A binder to this site on a VOC family protein from unclassified Haladaptatus faces a mixed chemical problem. Aromatic side chains lie among glutamates, so burying the rings risks stripping water from charges that then need other partners.

Target sequence: MIERLAFVTVYVEDQDDALDFYTNTLGFVPREDTEVAPGVRWVTVTPWAQTEVAIALEKPHDEFHGPETAARMRAQIGNATPWAYVVHDCRGTIEQLAEGNVTIRQQPAERLFGLEAVIEDLYGNPLVLVEPDEDEAE

Starting binder, 64 residues: MTLEERKQAFLRGAREYVREGGEDKALEVQVEAVKTTRSPSALENVLSYATGNLNRLTRELRAR

The predicted pose of the binder on its target:
């Protein structure tokens, strides 16, 4: 049976730009940055409180992925499935991110489970931010 | 299959593809990456692309 989520992929144009945004702007922690082929890097980050799941910041390479696969990967940049991330203080987090010029797609709004907001990464990929109610945060 | 078993199966299949007359630049790069990648998570990612590519290439070669 499926045991746990190991990593998810965000396709990027430039791994240094993405690494900077995810770590210095969004507060993710750098995890791996290793070369698997000439010029091809495996770059991952994790949420600061959850080391079991990595986000891979993958750049398509024609010479490694093949031109057809790389083209499909490039088409996904900016079109990622939104994942939900827990934040302690949704309103405060959104205020801080807005000061950092992060695009806020949805301001904090009340939902059954707590507060929800939506931001965009540097490519327009959505990230859902959730502050659970006390009952949901057990 | 374990990660090591997947690695060895891919490498065997890649050798067979070349023996049958196949040539592909991305596959050559992927073979080397599979052999040298030490991080388990990186190797899983490399094998995902490499295995899919090899399967497609093998089907195309044998369809001729």
């Amino acid at each position: 049976m499926i045991e746990r989520l190991a990593f998810v992929t965000v396709y990027v144009e430039d791994q240094d730009d993405a690494l900077d945004f995810y770590t210095n702007t969004l507060g993710f922690v750098p995890r791996e940055d290793t070369e698997v082929a000439p010029g091809v890097r495996w770059v991952t980050v994790t949420p600061w409180a959850q080391t079991e799941v990595a986000i891979a910041l993958e750049k398509p390479h024609d010479e490694f992925h093949g031109p057809e696969t790389a083209a499909r990967m490039r088409a996904q940049i900016g079109n990622a499935t939104p994942w939900a991330y827990v934040v302690h203080d949704c309103r405060g987090t959104i205020e801080q991110l807005a000061e950092g010029n992060v695009t806020i797609r949805q301001q904090p709004a009340e939902r059954l489970f707590g507060l929800e907001a939506v931001i965009e990464d540097l490519y327009g990929n959505p990230l859902v931010l959730v502050e659970p109610d006390e009952d949901e945060a057990e | 299959m374990t990660l090591e078993e997947r690695k060895q199966a891919f490498l065997r299949g890649a050798r067979e593809y070349v023996r049958e007359g196949g040539e592909d630049k991305a596959l050559e790069v992927q073979v080397e990456a599979v052999k040298t990648t030490r991080s388990p998570s990186a190797l899983e990612n490399v094998l995902s692309y490499a295995t899919g590519n090899l399967n497609r290439l093998t089907r195309e070669l044998r369809a001729r």

All structures and binding outcomes here come from computation, and none has been measured.

In the starting model, binder helix 2 meets target F64 through V29 and Q30. Loop residue S39 and helix 3 residue S41 hydrogen-bond to target E32. Along helix 3, S41, A42 and N45 lie against target W42, V46 touches target V36 and F64, and N45 and Y49 hydrogen-bond to target E58. Every edit is to the binder, and the starting design is the first running best.

## Mutant 1: positions 29, 45 and 46

Against the running best, V29→Y + N45→K + V46→M likely loses on binding by a wide margin. Both valines had rested on target F64, while N45 bonded to target E58. Larger replacements may crowd the F64 ring, but the mutant has no reliable pose to confirm this.

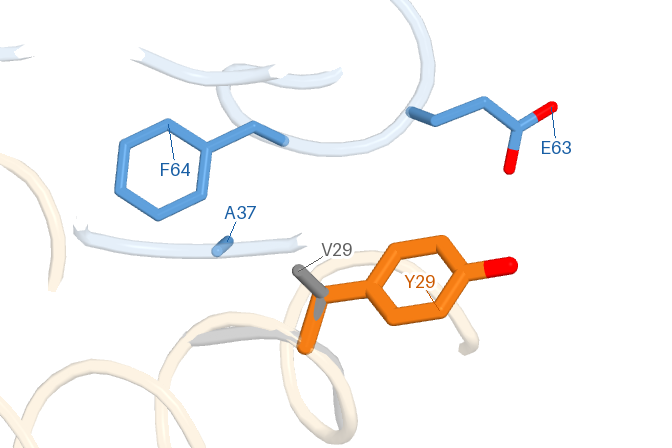
V29→Y, overlaid on the earlier pose near target A37, E63 and F64, with the old side chain gray, the new one orange and target residues blue. Throughout, dashed lines are the polar contacts of just the one model drawn; some don't hold up in repeat predictions, and the text doesn't count them.

## Mutant 2: positions 25, 39 and 41

Carrying K25→E + S39→T + S41→T, the binder is predicted to bind worse than the running best. T41 preserves the serine's contacts, but T39 gives up the hydrogen bond to target E32. On helix 2, E25 grazes target E63 as the lysine did, now with a like charge. Either change could contribute.

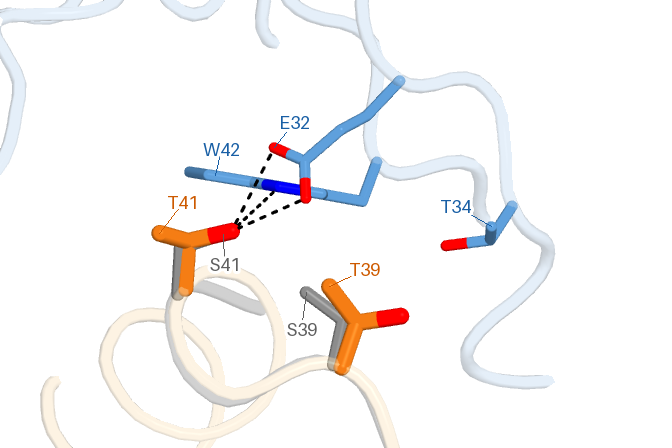
S41→T + S39→T beside target E32, T34 and W42.

## Mutant 3: positions 30, 41 and 45

The computed binding verdict on Q30→M + S41→F + N45→I is much worse, and the pose is uncertain. The original side chains hydrogen-bonded to the target's F64 backbone, E32 and W42, and E58, respectively. Their nonpolar replacements cannot reproduce those bonds, a plausible cost.

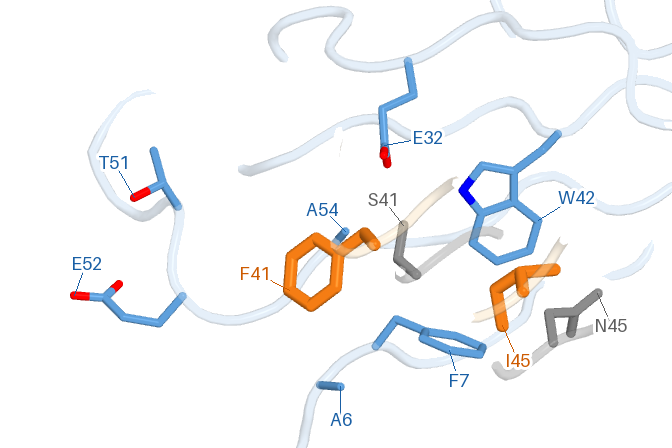
S41→F + N45→I near target F7, E32 and W42.

## Mutant 4: position 26

Within the binder, A26→T increases predicted affinity and is carried forward. This helix 2 alanine brushed target E63, F64 and G66, and threonine also reaches D62 and H65. Slightly fuller coverage may help, although such faint contacts do not establish a cause.

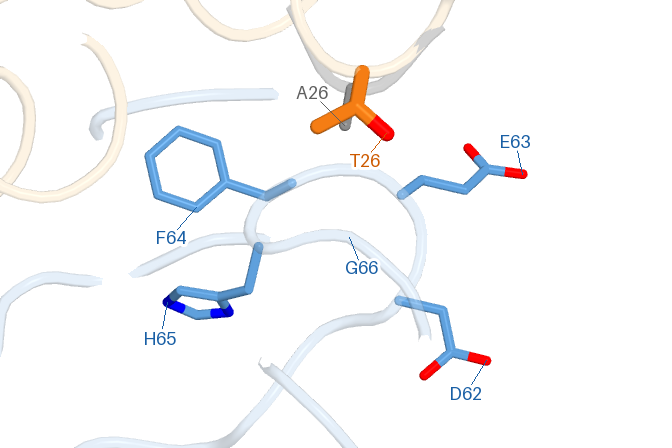
A26→T beside target residues D62 to G66.

## Mutant 5: positions 39, 45 and 49

For S39→N + N45→M + Y49→S, predicted binding is greatly weakened relative to the running best. No dependable pose emerges. The edits remove the hydrogen bonds from N45 and Y49 to target E58, and serine is probably too short to replace the tyrosine's packing against target H65, T69 and M73.

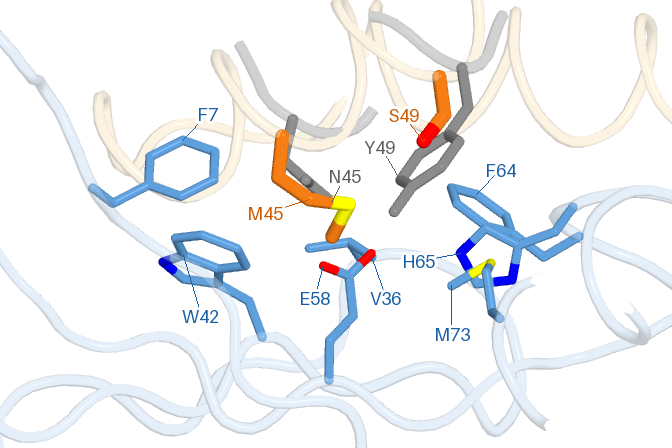
Y49→S + N45→M near target W42, E58, H65 and M73.

## Mutant 6: positions 42, 45 and 46

With A42→V + N45→A + V46→D, the binder is expected to underperform the running best badly. Its placement is unresolved. Aspartate would put a charge where valine met nonpolar target V36 and F64, while alanine at 45 would offer less to target F7 and W42 and no bond to E58.

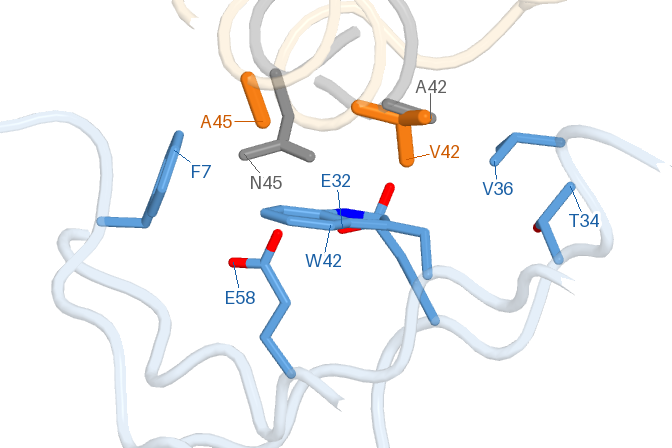
N45→A + A42→V near target F7, V36, W42 and E58.

## Mutant 7: positions 33, 39 and 42

Against the running best, A33→V + S39→G + A42→M likely loses heavily on binding and yields no trustworthy pose. Glycine lacks the hydroxyl that bonded to target E32. The alanines, one grazing target V36, A37 and F64 and the other resting on W42, may have little room to grow.

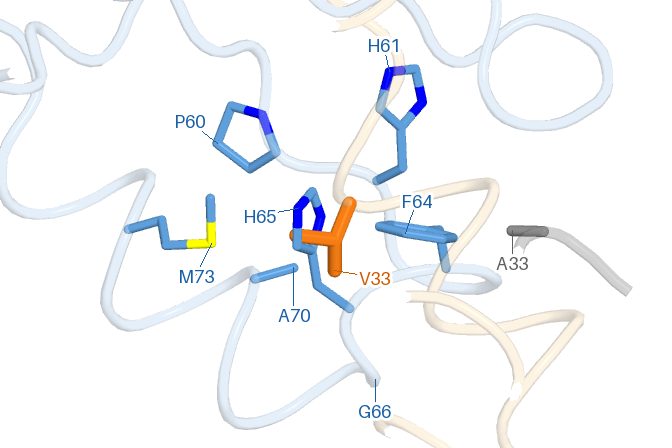
A33→V, overlaid on the earlier pose, with target F64, H65 and G66.

## Mutant 8: positions 41, 42 and 45

Carrying S41→Y + A42→I + N45→M, the binder is predicted to bind far worse than the running best. All of these positions faced target W42. Added bulk may prevent helix 3 from approaching that ring and holding target E32, though the model is too uncertain to show it.

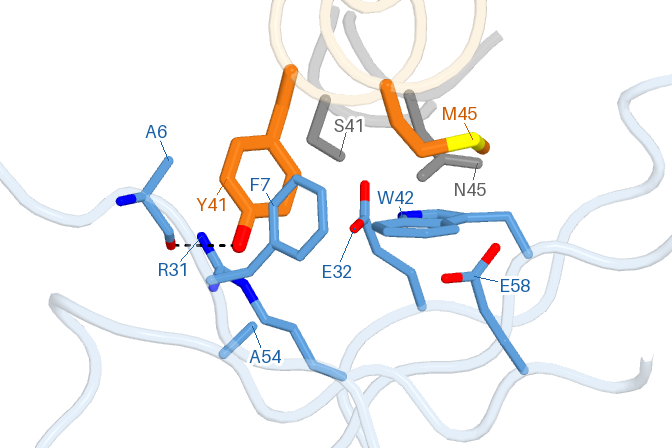
S41→Y + N45→M near target F7, E32, W42 and E58.

## Mutant 9: positions 30, 45 and 46

Predicted binding with Q30→W + N45→W + V46→F is sharply worsened, with no settled pose. Q30 and V46 already touched target F64, and N45 lay against F7 and W42. Large rings may overfill these spaces together, and the glutamine's bond to the F64 backbone is forfeited.

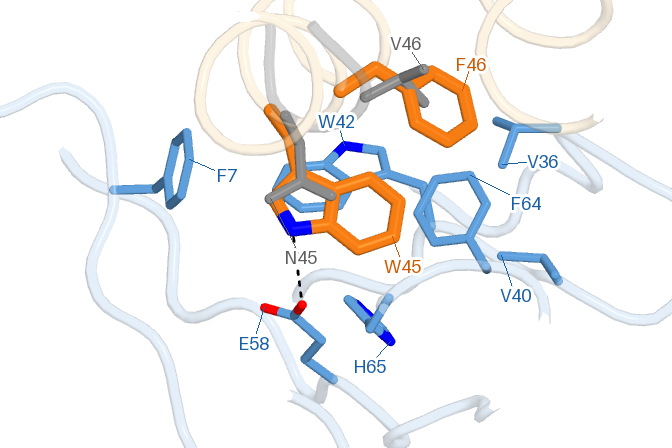
N45→W + V46→F among target F7, V36, W42 and F64.

## Mutant 10: positions 38, 45 and 49

The R38→E + N45→F + Y49→R change increases modelled affinity, and all three edits are kept. F45 trades the hydrogen bond to target E58 for packing across F7, W42, E58 and F64. R49 replaces the tyrosine's bond to E58 with a salt bridge, hydrogen-bonds to target T9 and lies against F64 and H65, leaving T69 and M73. Loop position 38 makes no lasting contact before or after.

Elsewhere, binder T26 settles on target G66 and binder E44 on target A6, while S41 stops packing against W42. Plausibly, phenylalanine fills the aromatic patch while arginine satisfies the neighbouring carboxylate, but no edit is tested alone.

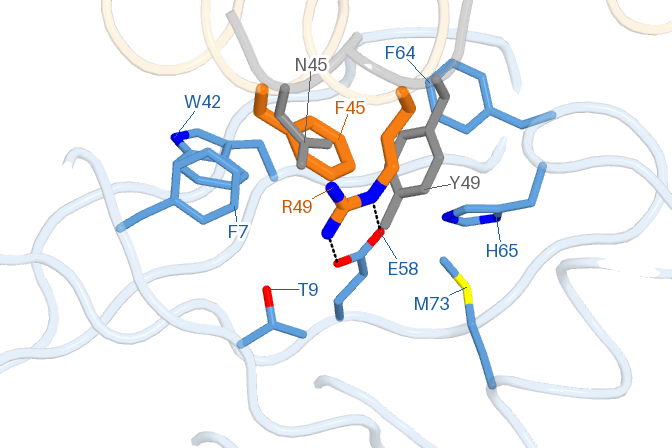
Y49→R + N45→F among target F7, T9, W42, E58, F64 and H65.

## Mutant 11: positions 33, 41 and 45

For A33→W + S41→F + F45→Y, the prediction is much weaker binding than the running best, without a credible pose. Phenylalanine cannot make the serine's bonds to target E32 and W42. Tryptophan may crowd target V36 and F64, and tyrosine adds a hydroxyl to the aromatic patch.

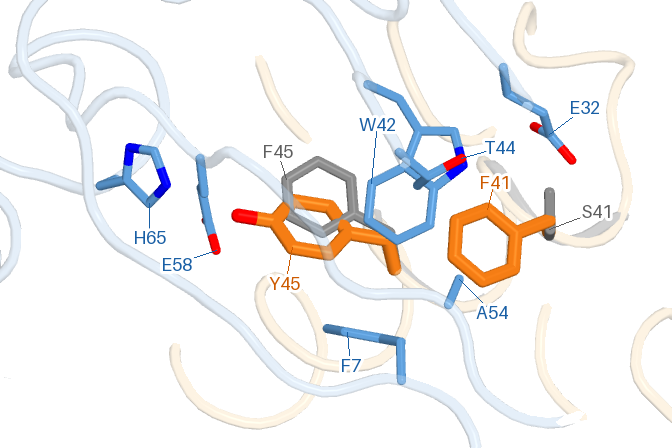
F45→Y + S41→F, overlaid on the earlier pose near target F7, E32, W42 and E58.

## Mutant 12: positions 29, 30 and 49

With V29→K + Q30→E + R49→Y, the binder is computed to fall far short of the running best and cannot be placed reliably. Charges replace the helix 2 contacts with target F64, and the salt bridge to E58 is removed. Tyrosine served at 49 in the starting design, so it seems unlikely to explain the whole loss.

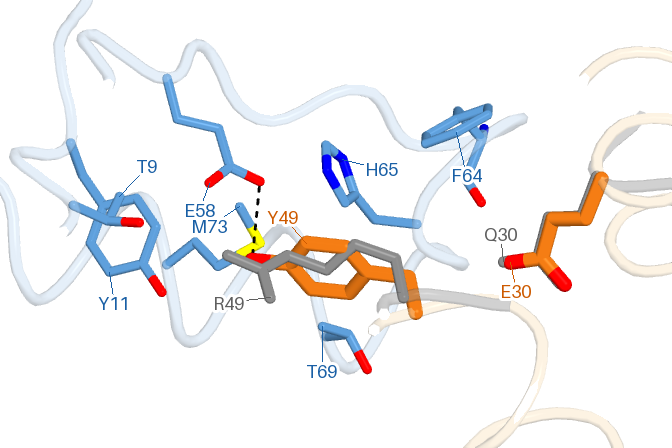
R49→Y + Q30→E near target T9, E58, F64 and H65.

## Mutant 13: positions 16, 32 and 52

Against the running best, E16→R + E32→K + G52→P likely wins on binding, and this mutant takes its place. These binder positions, in helices 1, 2 and 3 respectively, have no persistent target contact before or after, so contacts do not explain the gain. A more positive charge might suit the acidic site, or proline might alter helix 3.

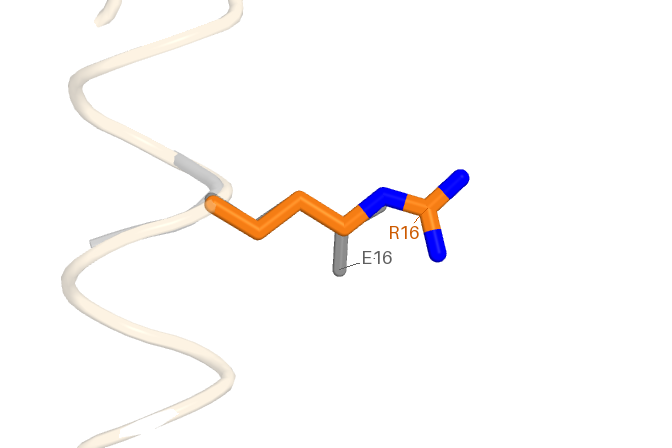
E16→R, with no target residue close enough to draw.

## Mutant 14: positions 29, 39 and 42

Carrying V29→T + S39→E + A42→L, the binder is expected to bind far worse than the running best. T29 still touches target F64, and L42 extends its packing from W42 to T34 and V36. However, E39 replaces a hydrogen bond with a like charge beside target E32. Binder S41 also loses its bond to W42, and binder E44 its salt bridge with target R4 and contact with A6. Repulsion or added bulk may shift the start of helix 3.

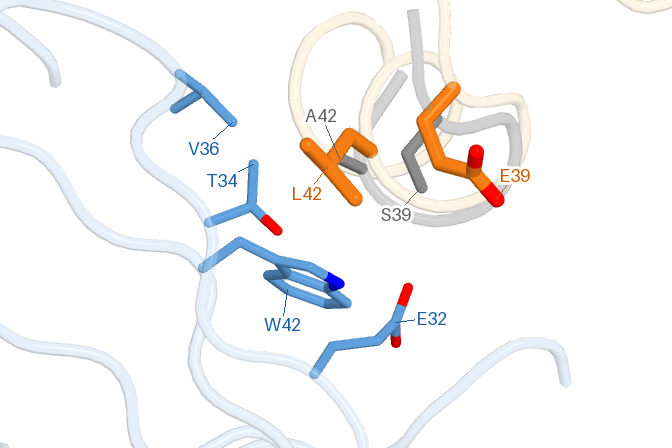
A42→L + S39→E beside target E32, T34, V36 and W42.

## Mutant 15: positions 44, 45 and 49

The computed verdict on E44→K + F45→Y + R49→K is worsened binding. K44 abandons target R4 and A6. Y45 gains hydrogen bonds to target E58 and H65 but leaves F7, while K49 keeps the E58 salt bridge and loses the bond to T9. The new bonds, and added contact between binder A42 and target T34, apparently do not repay these losses.

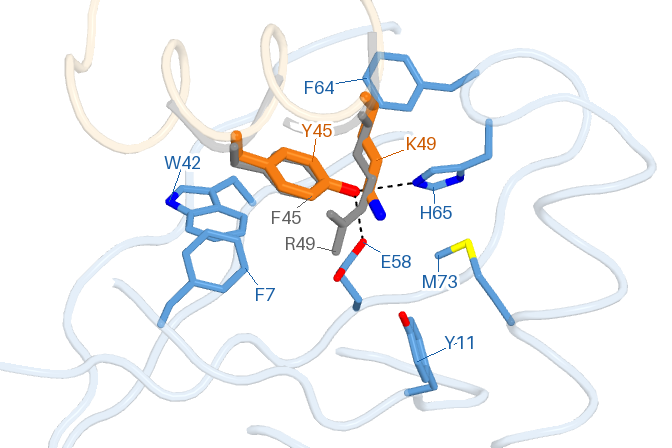
F45→Y + R49→K near target F7, W42, E58 and H65.

## Mutant 16: positions 36, 41 and 42

Within the binder, T36→I + S41→D + A42→P greatly decreases predicted affinity and leaves the pose in doubt. T36, on helix 2, only grazed target V36. Aspartate would confront target E32 with a like charge where serine donated a hydrogen bond, and proline may disturb the fit against target W42.

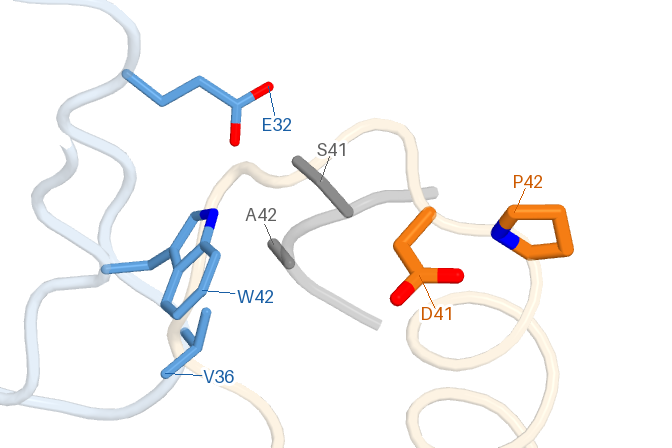
A42→P + S41→D, overlaid on the earlier pose near target E32, V36 and W42.

## The resulting design

The best design overall is mutant 13, which combines E16→R + A26→T + E32→K + R38→E + N45→F + Y49→R + G52→P. It is predicted to bind far better than the start, with a confidently modelled interface.

Final binder: MTLEERKQAFLRGARRYVREGGEDKTLEVQVKAVKTTESPSALEFVLSRATPNLNRLTRELRAR

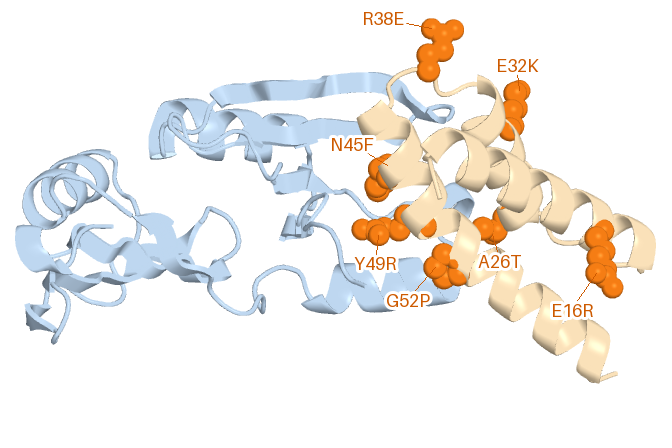
The final complex, with the target pale blue, the binder pale orange and side chains that differ from the start as orange spheres.

The predictions favor phenylalanine at binder position 45, against target F7, W42 and F64, together with arginine at 49, pairing with target E58 and T9. Around them, V29, V46 and the backbone-bonding Q30 enclose target F64, T26 rests on target G66 and S48 touches target F7. Near the start of helix 3, the favored pattern is serine at 39 and 41 for target E32, a small residue at 42 against target W42, and glutamate at 44 for target R4.

The predictions argue against acidic side chains facing target E32, charges replacing the valines at F64, and extra bulk at 41, 42 or 46. Since only A26→T is tested alone, these preferences are inferred from combinations of edits.